# Editing a minibinder against a helix-turn-helix protein

Target, a DNA-binding helix-turn-helix protein from Dialister micraerophilus: MELREIVQHYQDVNRVSQVEIGRRTGLSKEYISKLLRGCYREKISIATLKKLSRGLGVPIEEIIKSVVDNKEETDILLKDRMLDHHRVYTIYEACSDLNDKEVALVIEYAHKLRDKKHGK

Starting binder, 88 residues: SSELIIALVKVEDVVEELEKSDGDISEEELDQIVQLLKDFYKEAGNDPDTIDEVGEILRKGNVYDSQLIALLVQILVMRAIARYRKQQ

Computed backbone of the complex, before any changes:
């Protein structure tokens, strides 16, 4: 089932306007209108999928399955997630030459030093 | 892959909850986080056994601080995504 069809079904069953769907999801009426016409491929993000899931009462897994059919959609969502990590980017880059276990050791060492300063 | 994105969302939801907390998580919560991250690693084509080793480092170091675990999980997720995207 395509995402457009999930939203259309919700509208039909609940007898609500596009404005009301926008209110329930926290998305603009204009976005809901584009979505119902099948024009959602331009920009889709995990945050938008969560808003749809919460507002429509549809499990997030069902929403994700309605959108992610191939490698291109997967990459769009992964790239969106990478761009959203700016807060930790510096430490991520600082650890770039380390393996995953070494990264965990960096965190453990920071914890040890912090506990030492606080008398733990 | 929808399974990859589903696994990612589950990990990210836990990170979001950890970031709202300001204390130690329980052993049961750590077990949950380790399993979710293993599932994500597997879907991303990374070795999930590595996450078991990470979990042991945390346990042996008595690292249950929610903020430090959230930071570590975020770094590991970014690394797995970067590796996955490079291989595609």
């Amino acid at each position: 089932m395509e995402l457009r069809e999930i939203v259309q079904h919700y509208q039909d069953v609940n007898r609500v306007s596009q404005v009301e769907i926008g209110r329930r999801t926290g998305l603009s009426k204009e976005y809901i209108s584009k979505l119902l016409r099948g024009c959602y491929r331009e920009k889709i993000s995990i945050a938008t999928l969560k808003k749809l899931s919460r507002g429509l009462g549809v499990p997030i897994e069902e929403i994700i399955k309605s959108v992610v059919d191939n490698k291109e959609e997967t990459d769009i969502l992964l790239k969106d997630r990478m761009l959203d990590h700016h807060r930790v980017y510096t430490i991520y880059e600082a650890c770039s030459d380390l393996n995953d276990k070494e990264v965990a050791l960096v965190i453990e060492y920071a914890h040890k030093l912090r506990d030492k300063k606080h008398g733990k | 892959s929808s399974e990859l994105i589903i696994a990612l969302v589950k990990v990210e939801d836990v990170v979001e909850e950890l970031e709202k907390s300001d204390g130690d998580i329980s052993e049961e919560e750590l077990d949950q986080i380790v399993q979710l991250l293993k599932d994500f690693y597997k879907e991303a084509g990374n070795d999930p056994d590595t996450i078991d080793e990470v979990g042991e480092i945390l346990r042996k170091g008595n690292v249950y601080d929610s903020q430090l675990i959230a930071l570590l999980v975020q770094i590991l997720v970014m690394r797995a995504i970067a590796r996955y995207r490079k291989q595609q």

The site is mostly helical. Binder helix 1 lies against target I64, L77 and L78, while helices 3 and 4 cover a hydrophobic patch including target V88, I91, A104 and I107. Charged target residues such as R81, D100, K101 and R114 also take part.

Every structure and effect here is a computational prediction, unconfirmed by experiment. Each design is compared with the template, the best design so far.

## E53R

Q: Binder E53, in helix 3, forms a salt bridge with target K101. What does arginine do here?

A: Predicted affinity decreases. R53 still touches K101, but the bridge is gone, and the like charges probably repel.

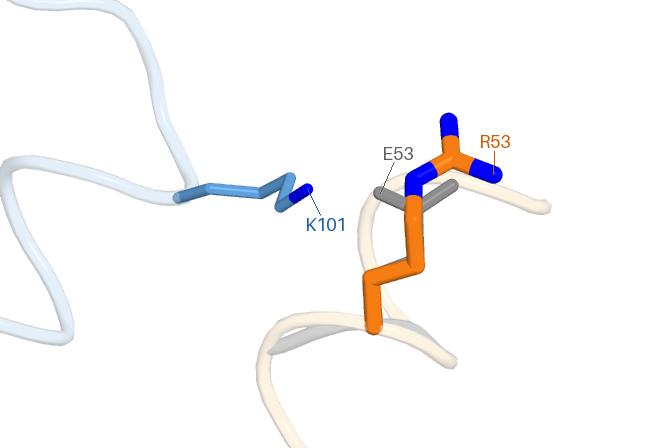
E53R beside target K101, with the old side chain gray, the new one orange and target residues blue. These views use one predicted model apiece and draw its polar contacts as dashes; the text follows the consensus of the predictions, so the two can differ.

## E12W and D65W

Q: Binder E12 (helix 1) and D65 (loop) form salt bridges with target R81 and R114, respectively. How do two tryptophans fare?

A: The pair is predicted to be deleterious. Each ring touches its arginine without balancing the charge, a likely cost that cannot be assigned to either edit alone.

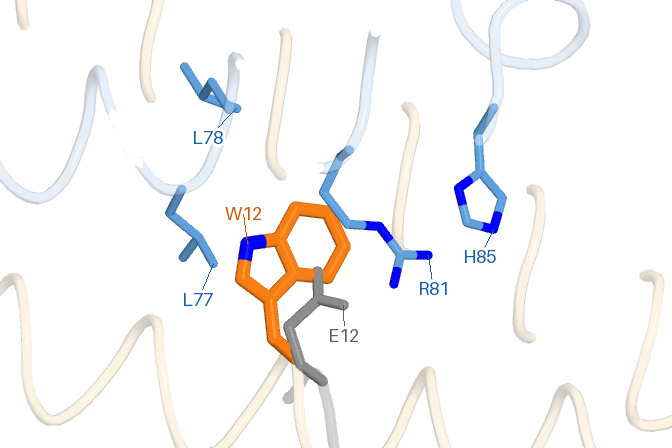
E12W with target L77, L78, R81 and H85.

## D65P

Q: What if proline replaces binder D65, the loop's partner for target R114?

A: Predicted affinity is about unchanged. P65 rests against target H111 and R114, suggesting that the salt bridge is dispensable or that packing compensates. The template stays.

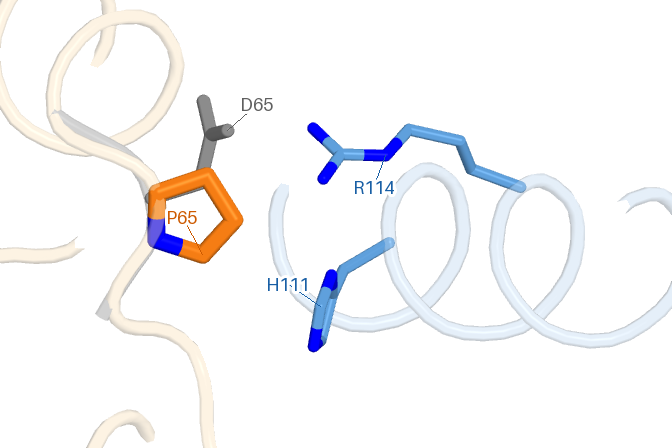
D65P with target H111 and R114.

## E12D and E19A

Q: In helix 1, binder E12 pairs with target R81, and E19 with target R87. What follows from shortening both?

A: The combination is predicted to be neutral and is not kept. D12 holds its bridge while A19 loses steady contact, so the R87 pairing may matter little.

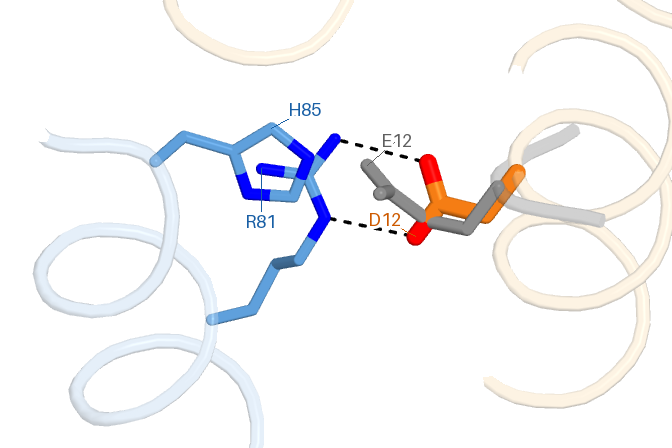
E12D with target R81 and H85.

## V54D

Q: Binder V54, in helix 3, sits against target A104. What is the effect of aspartate?

A: Predicted affinity decreases sharply. The binder cannot be placed reliably, so its contacts are unknown; burying a charge against a nonpolar surface is a plausible cause.

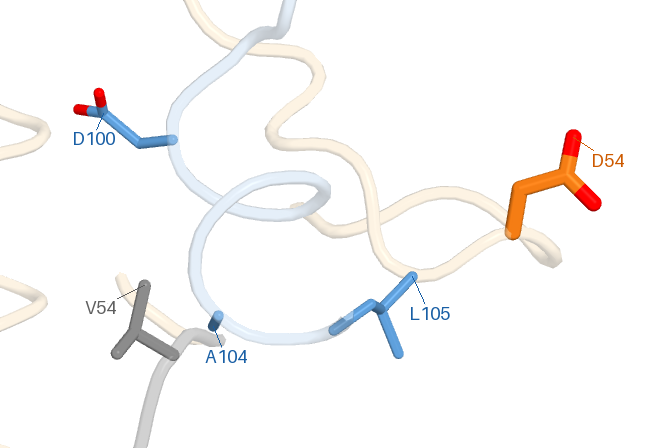
V54D laid onto the template's pose, with target D100, A104 and L105.

## E53D and Q88V

Q: Binder E53 bridges to target K101, and terminal Q88 touches target K71. How do aspartate and valine compare?

A: Together they decrease predicted affinity. Both contacts persist, including the salt bridge, and binder Y84 also reaches target T74, so the contacts do not explain the decline.

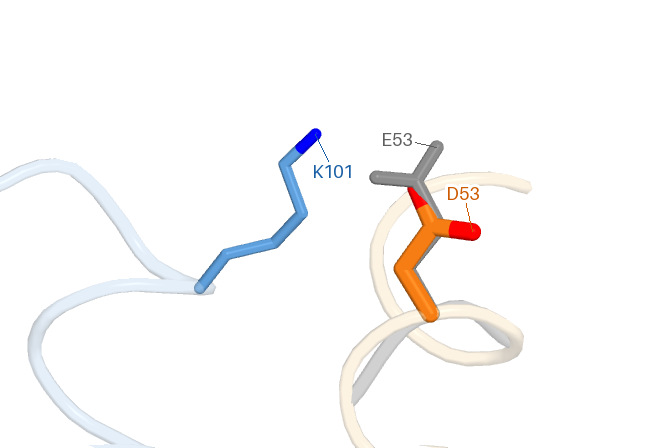
E53D with target K101.

## E16N

Q: Binder E16, in helix 1, only grazes target K50. What does asparagine change?

A: The edit is predicted to be neutral, and the template stands. N16 is equally peripheral, so the charge here probably contributes little.

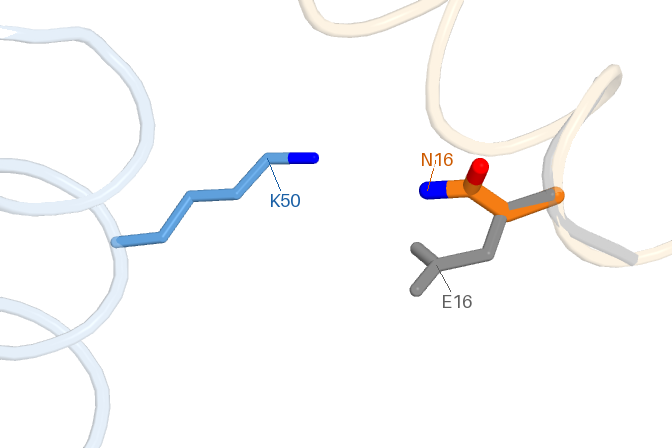
E16N with target K50.

## S1L and V54A

Q: Binder S1 makes a backbone hydrogen bond to target T74, and V54 meets target A104. What happens with leucine and alanine?

A: Predicted affinity decreases. L1 trades that bond for contact with target N70, A54 scarcely reaches A104, and binder E53 loses target K101. Either edit could be responsible.

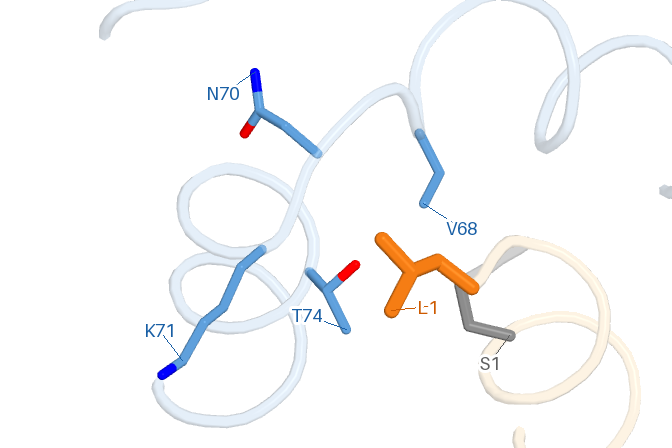
S1L with target V68, N70, K71 and T74.

## E12D and N62G

Q: Binder E12 pairs with target R81, while loop residue N62 brushes target H111. What do aspartate and glycine bring?

A: Predicted affinity increases, and this design becomes the template. D12 keeps the bridge and G62 remains marginal, so the contacts offer no explanation. Glycine may ease the loop's turn, but neither edit is tested alone.

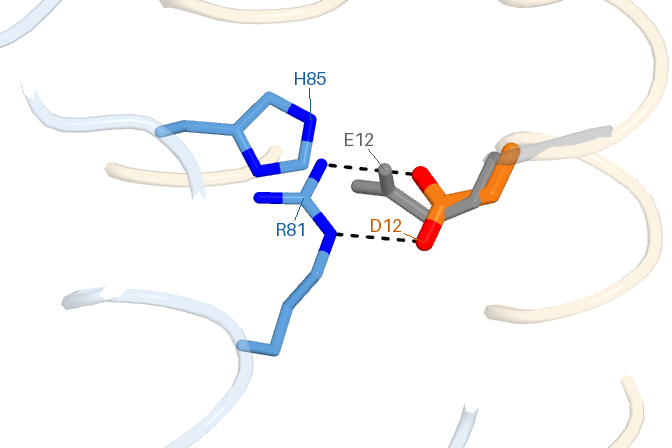
E12D with target R81 and H85.

## E53V and L71F

Q: Binder E53 bridges to target K101, and L71, in helix 4, lies against target V88 and I107. How do valine and phenylalanine fare?

A: They are predicted to be deleterious together. F71 adds contact with target I91, but V53 cannot form the salt bridge, a loss that may outweigh the extra packing.

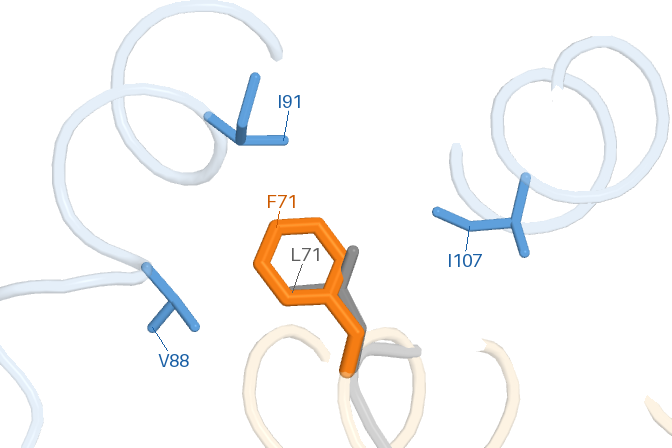
L71F with target V88, I91 and I107.

## L8F

Q: Binder L8, in helix 1, leans on target R81. What does an aromatic ring do here?

A: It decreases predicted affinity. F8 also reaches target I46 and salt bridges appear nearby, but binder M78 loses target M82. The ring's bulk may disturb the surrounding fit.

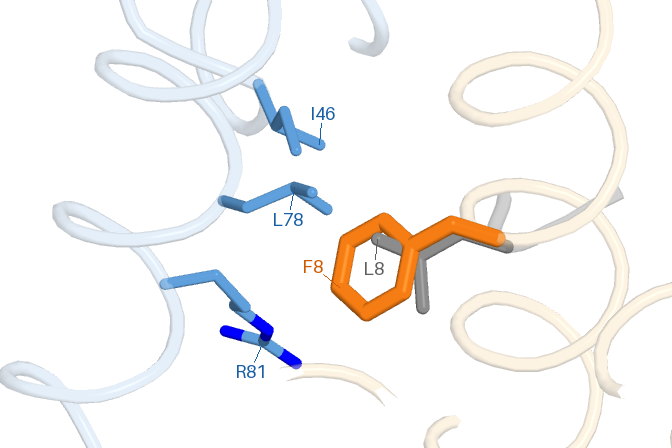
L8F with target I46, L78 and R81.

## L72Y

Q: Binder L72, in helix 4, nestles among target V103, A104 and I107. What follows with tyrosine?

A: Predicted affinity decreases. Y72 keeps those contacts and hydrogen-bonds to the backbone of target D100, but binder Y41, I57 and R79 each lose some packing, which suggests crowding.

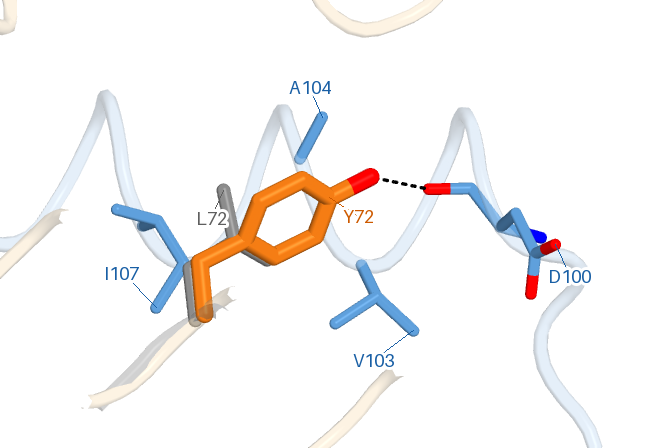
L72Y with target D100, V103, A104 and I107.

## I5N

Q: Binder I5, in helix 1, contacts target I46, I64, T74, L77 and L78. How does asparagine compare?

A: It is predicted to be strongly deleterious. N5 touches only target V68 and L77, and binder S1 loses its hydrogen bond. A polar amide probably suits this hydrophobic pocket poorly.

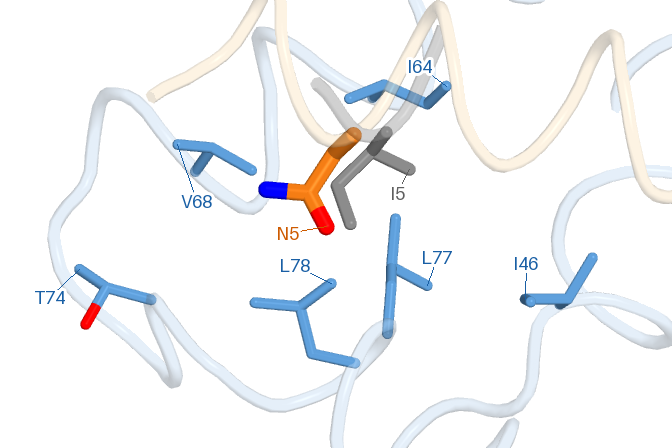
I5N with target I46, I64, V68, T74, L77 and L78.

## L71Y

Q: Binder L71 lies against target V88 and I107. What is the effect of tyrosine?

A: The edit is predicted to be beneficial and joins the template. Y71 keeps both contacts, adds target I91 and hydrogen-bonds to the backbone of target R87. Ring and hydroxyl may both help; the phenylalanine design cannot separate them because it also carries E53V.

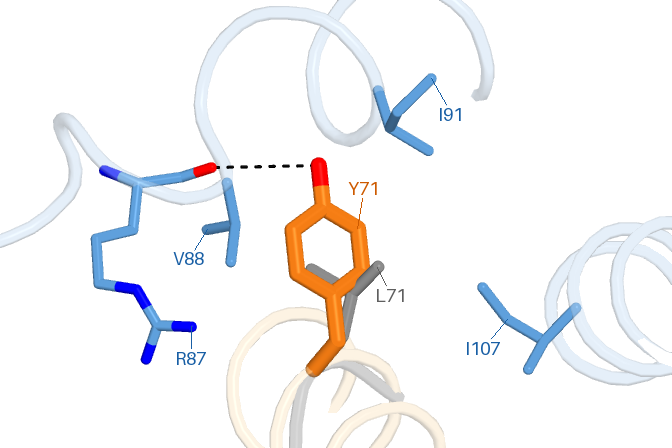
L71Y with target R87, V88, I91 and I107.

## Q88P

Q: In this template, the binder's terminal Q88 hardly reaches target K71. What does proline change?

A: Predicted affinity holds steady, and the edit is not kept. P88 makes a backbone hydrogen bond to K71, perhaps worth little at a mobile chain end.

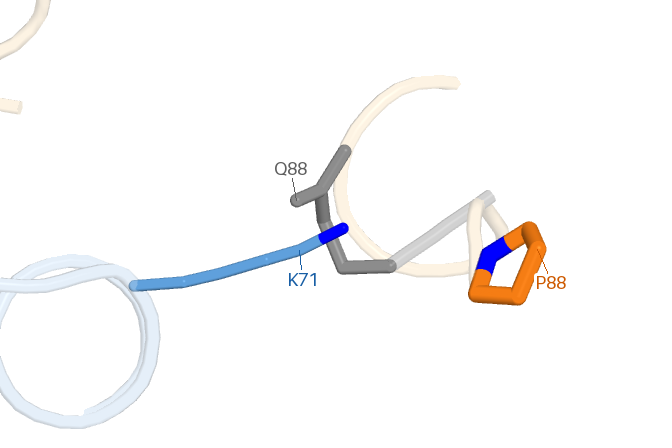
Q88P with target K71.

## D65A and L68Y

Q: Binder D65 pairs with target R114, and L68, in helix 4, touches target I107 and H111. What happens with alanine and tyrosine?

A: The pair is predicted to be neutral, leaving the template unchanged. Y68 adds target A110 and R114, while the salt bridge disappears and binder Y71 loses target I91 and I107. Gains and losses may cancel.

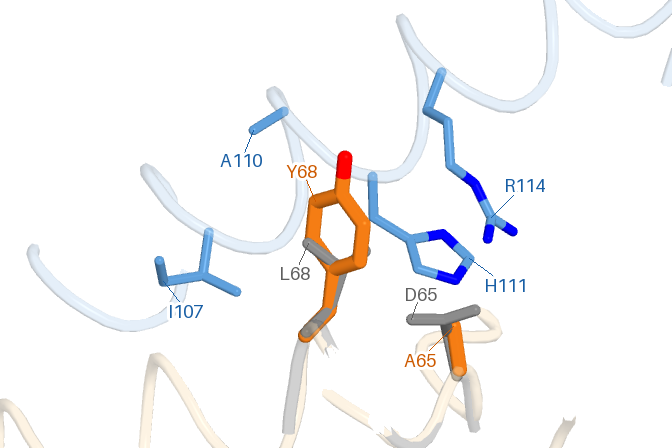
L68Y and D65A with target I107, A110, H111 and R114.

## I81L

Q: Binder I81, in helix 4, rests on target L78 and M82. How does its isomer leucine fare?

A: Predicted affinity decreases. L81 keeps both partners, but binder E19 and I75 lose packing against target R87 and Y92, respectively. The different branching may shift the fit.

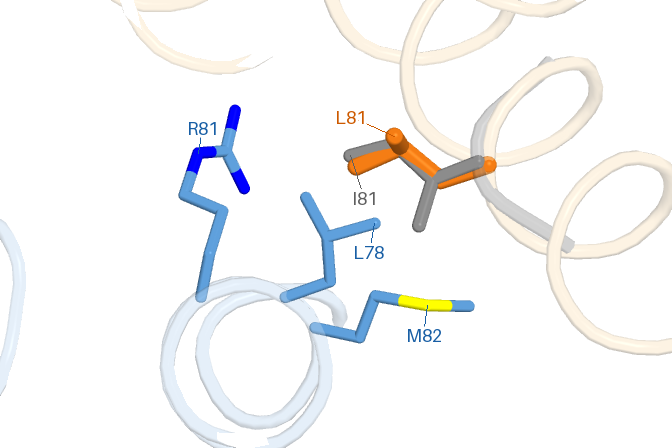
I81L with target L78, R81 and M82.

## What this target wants from a binder

The best design carries E12D, N62G and L71Y, with a confidently modelled interface and predicted affinity far above the start.

Its sequence: SSELIIALVKVDDVVEELEKSDGDISEEELDQIVQLLKDFYKEAGNDPDTIDEVGEILRKGGVYDSQLIAYLVQILVMRAIARYRKQQ

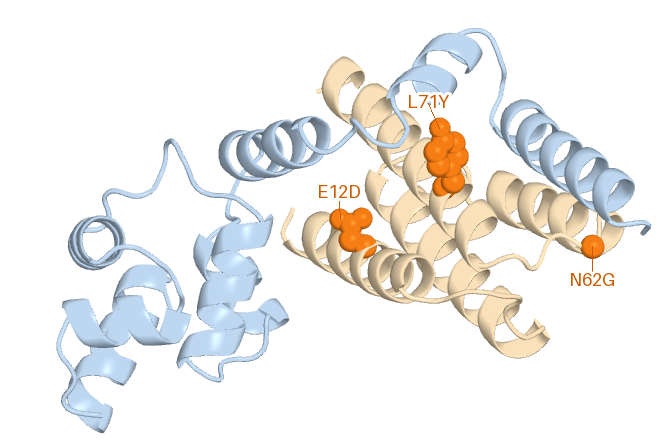
The final complex, with the target pale blue, the binder pale orange and side chains that differ from the start as orange spheres.

The predictions favor closely fitted aliphatic side chains on the binder: isoleucine at 5 and 81, valine at 54, and leucine at 8 and 72. Position 71 has room for tyrosine, which combines packing with a hydrogen bond to the target backbone.

Around this core, they favor glutamate at 53 facing target K101, and aspartate at 12 facing target R81 in combination with glycine at 62. Binder Y41, R79 and R83 engage target D100, though no edit tests them. Binder positions 16, 19, 65 and 88 appear more tolerant.

Above all, the predictions argue against polar or charged residues at the hydrophobic positions 5 and 54. They also disfavor a positive charge at 53 and aromatic bulk at 8 or 72, even when it adds contacts.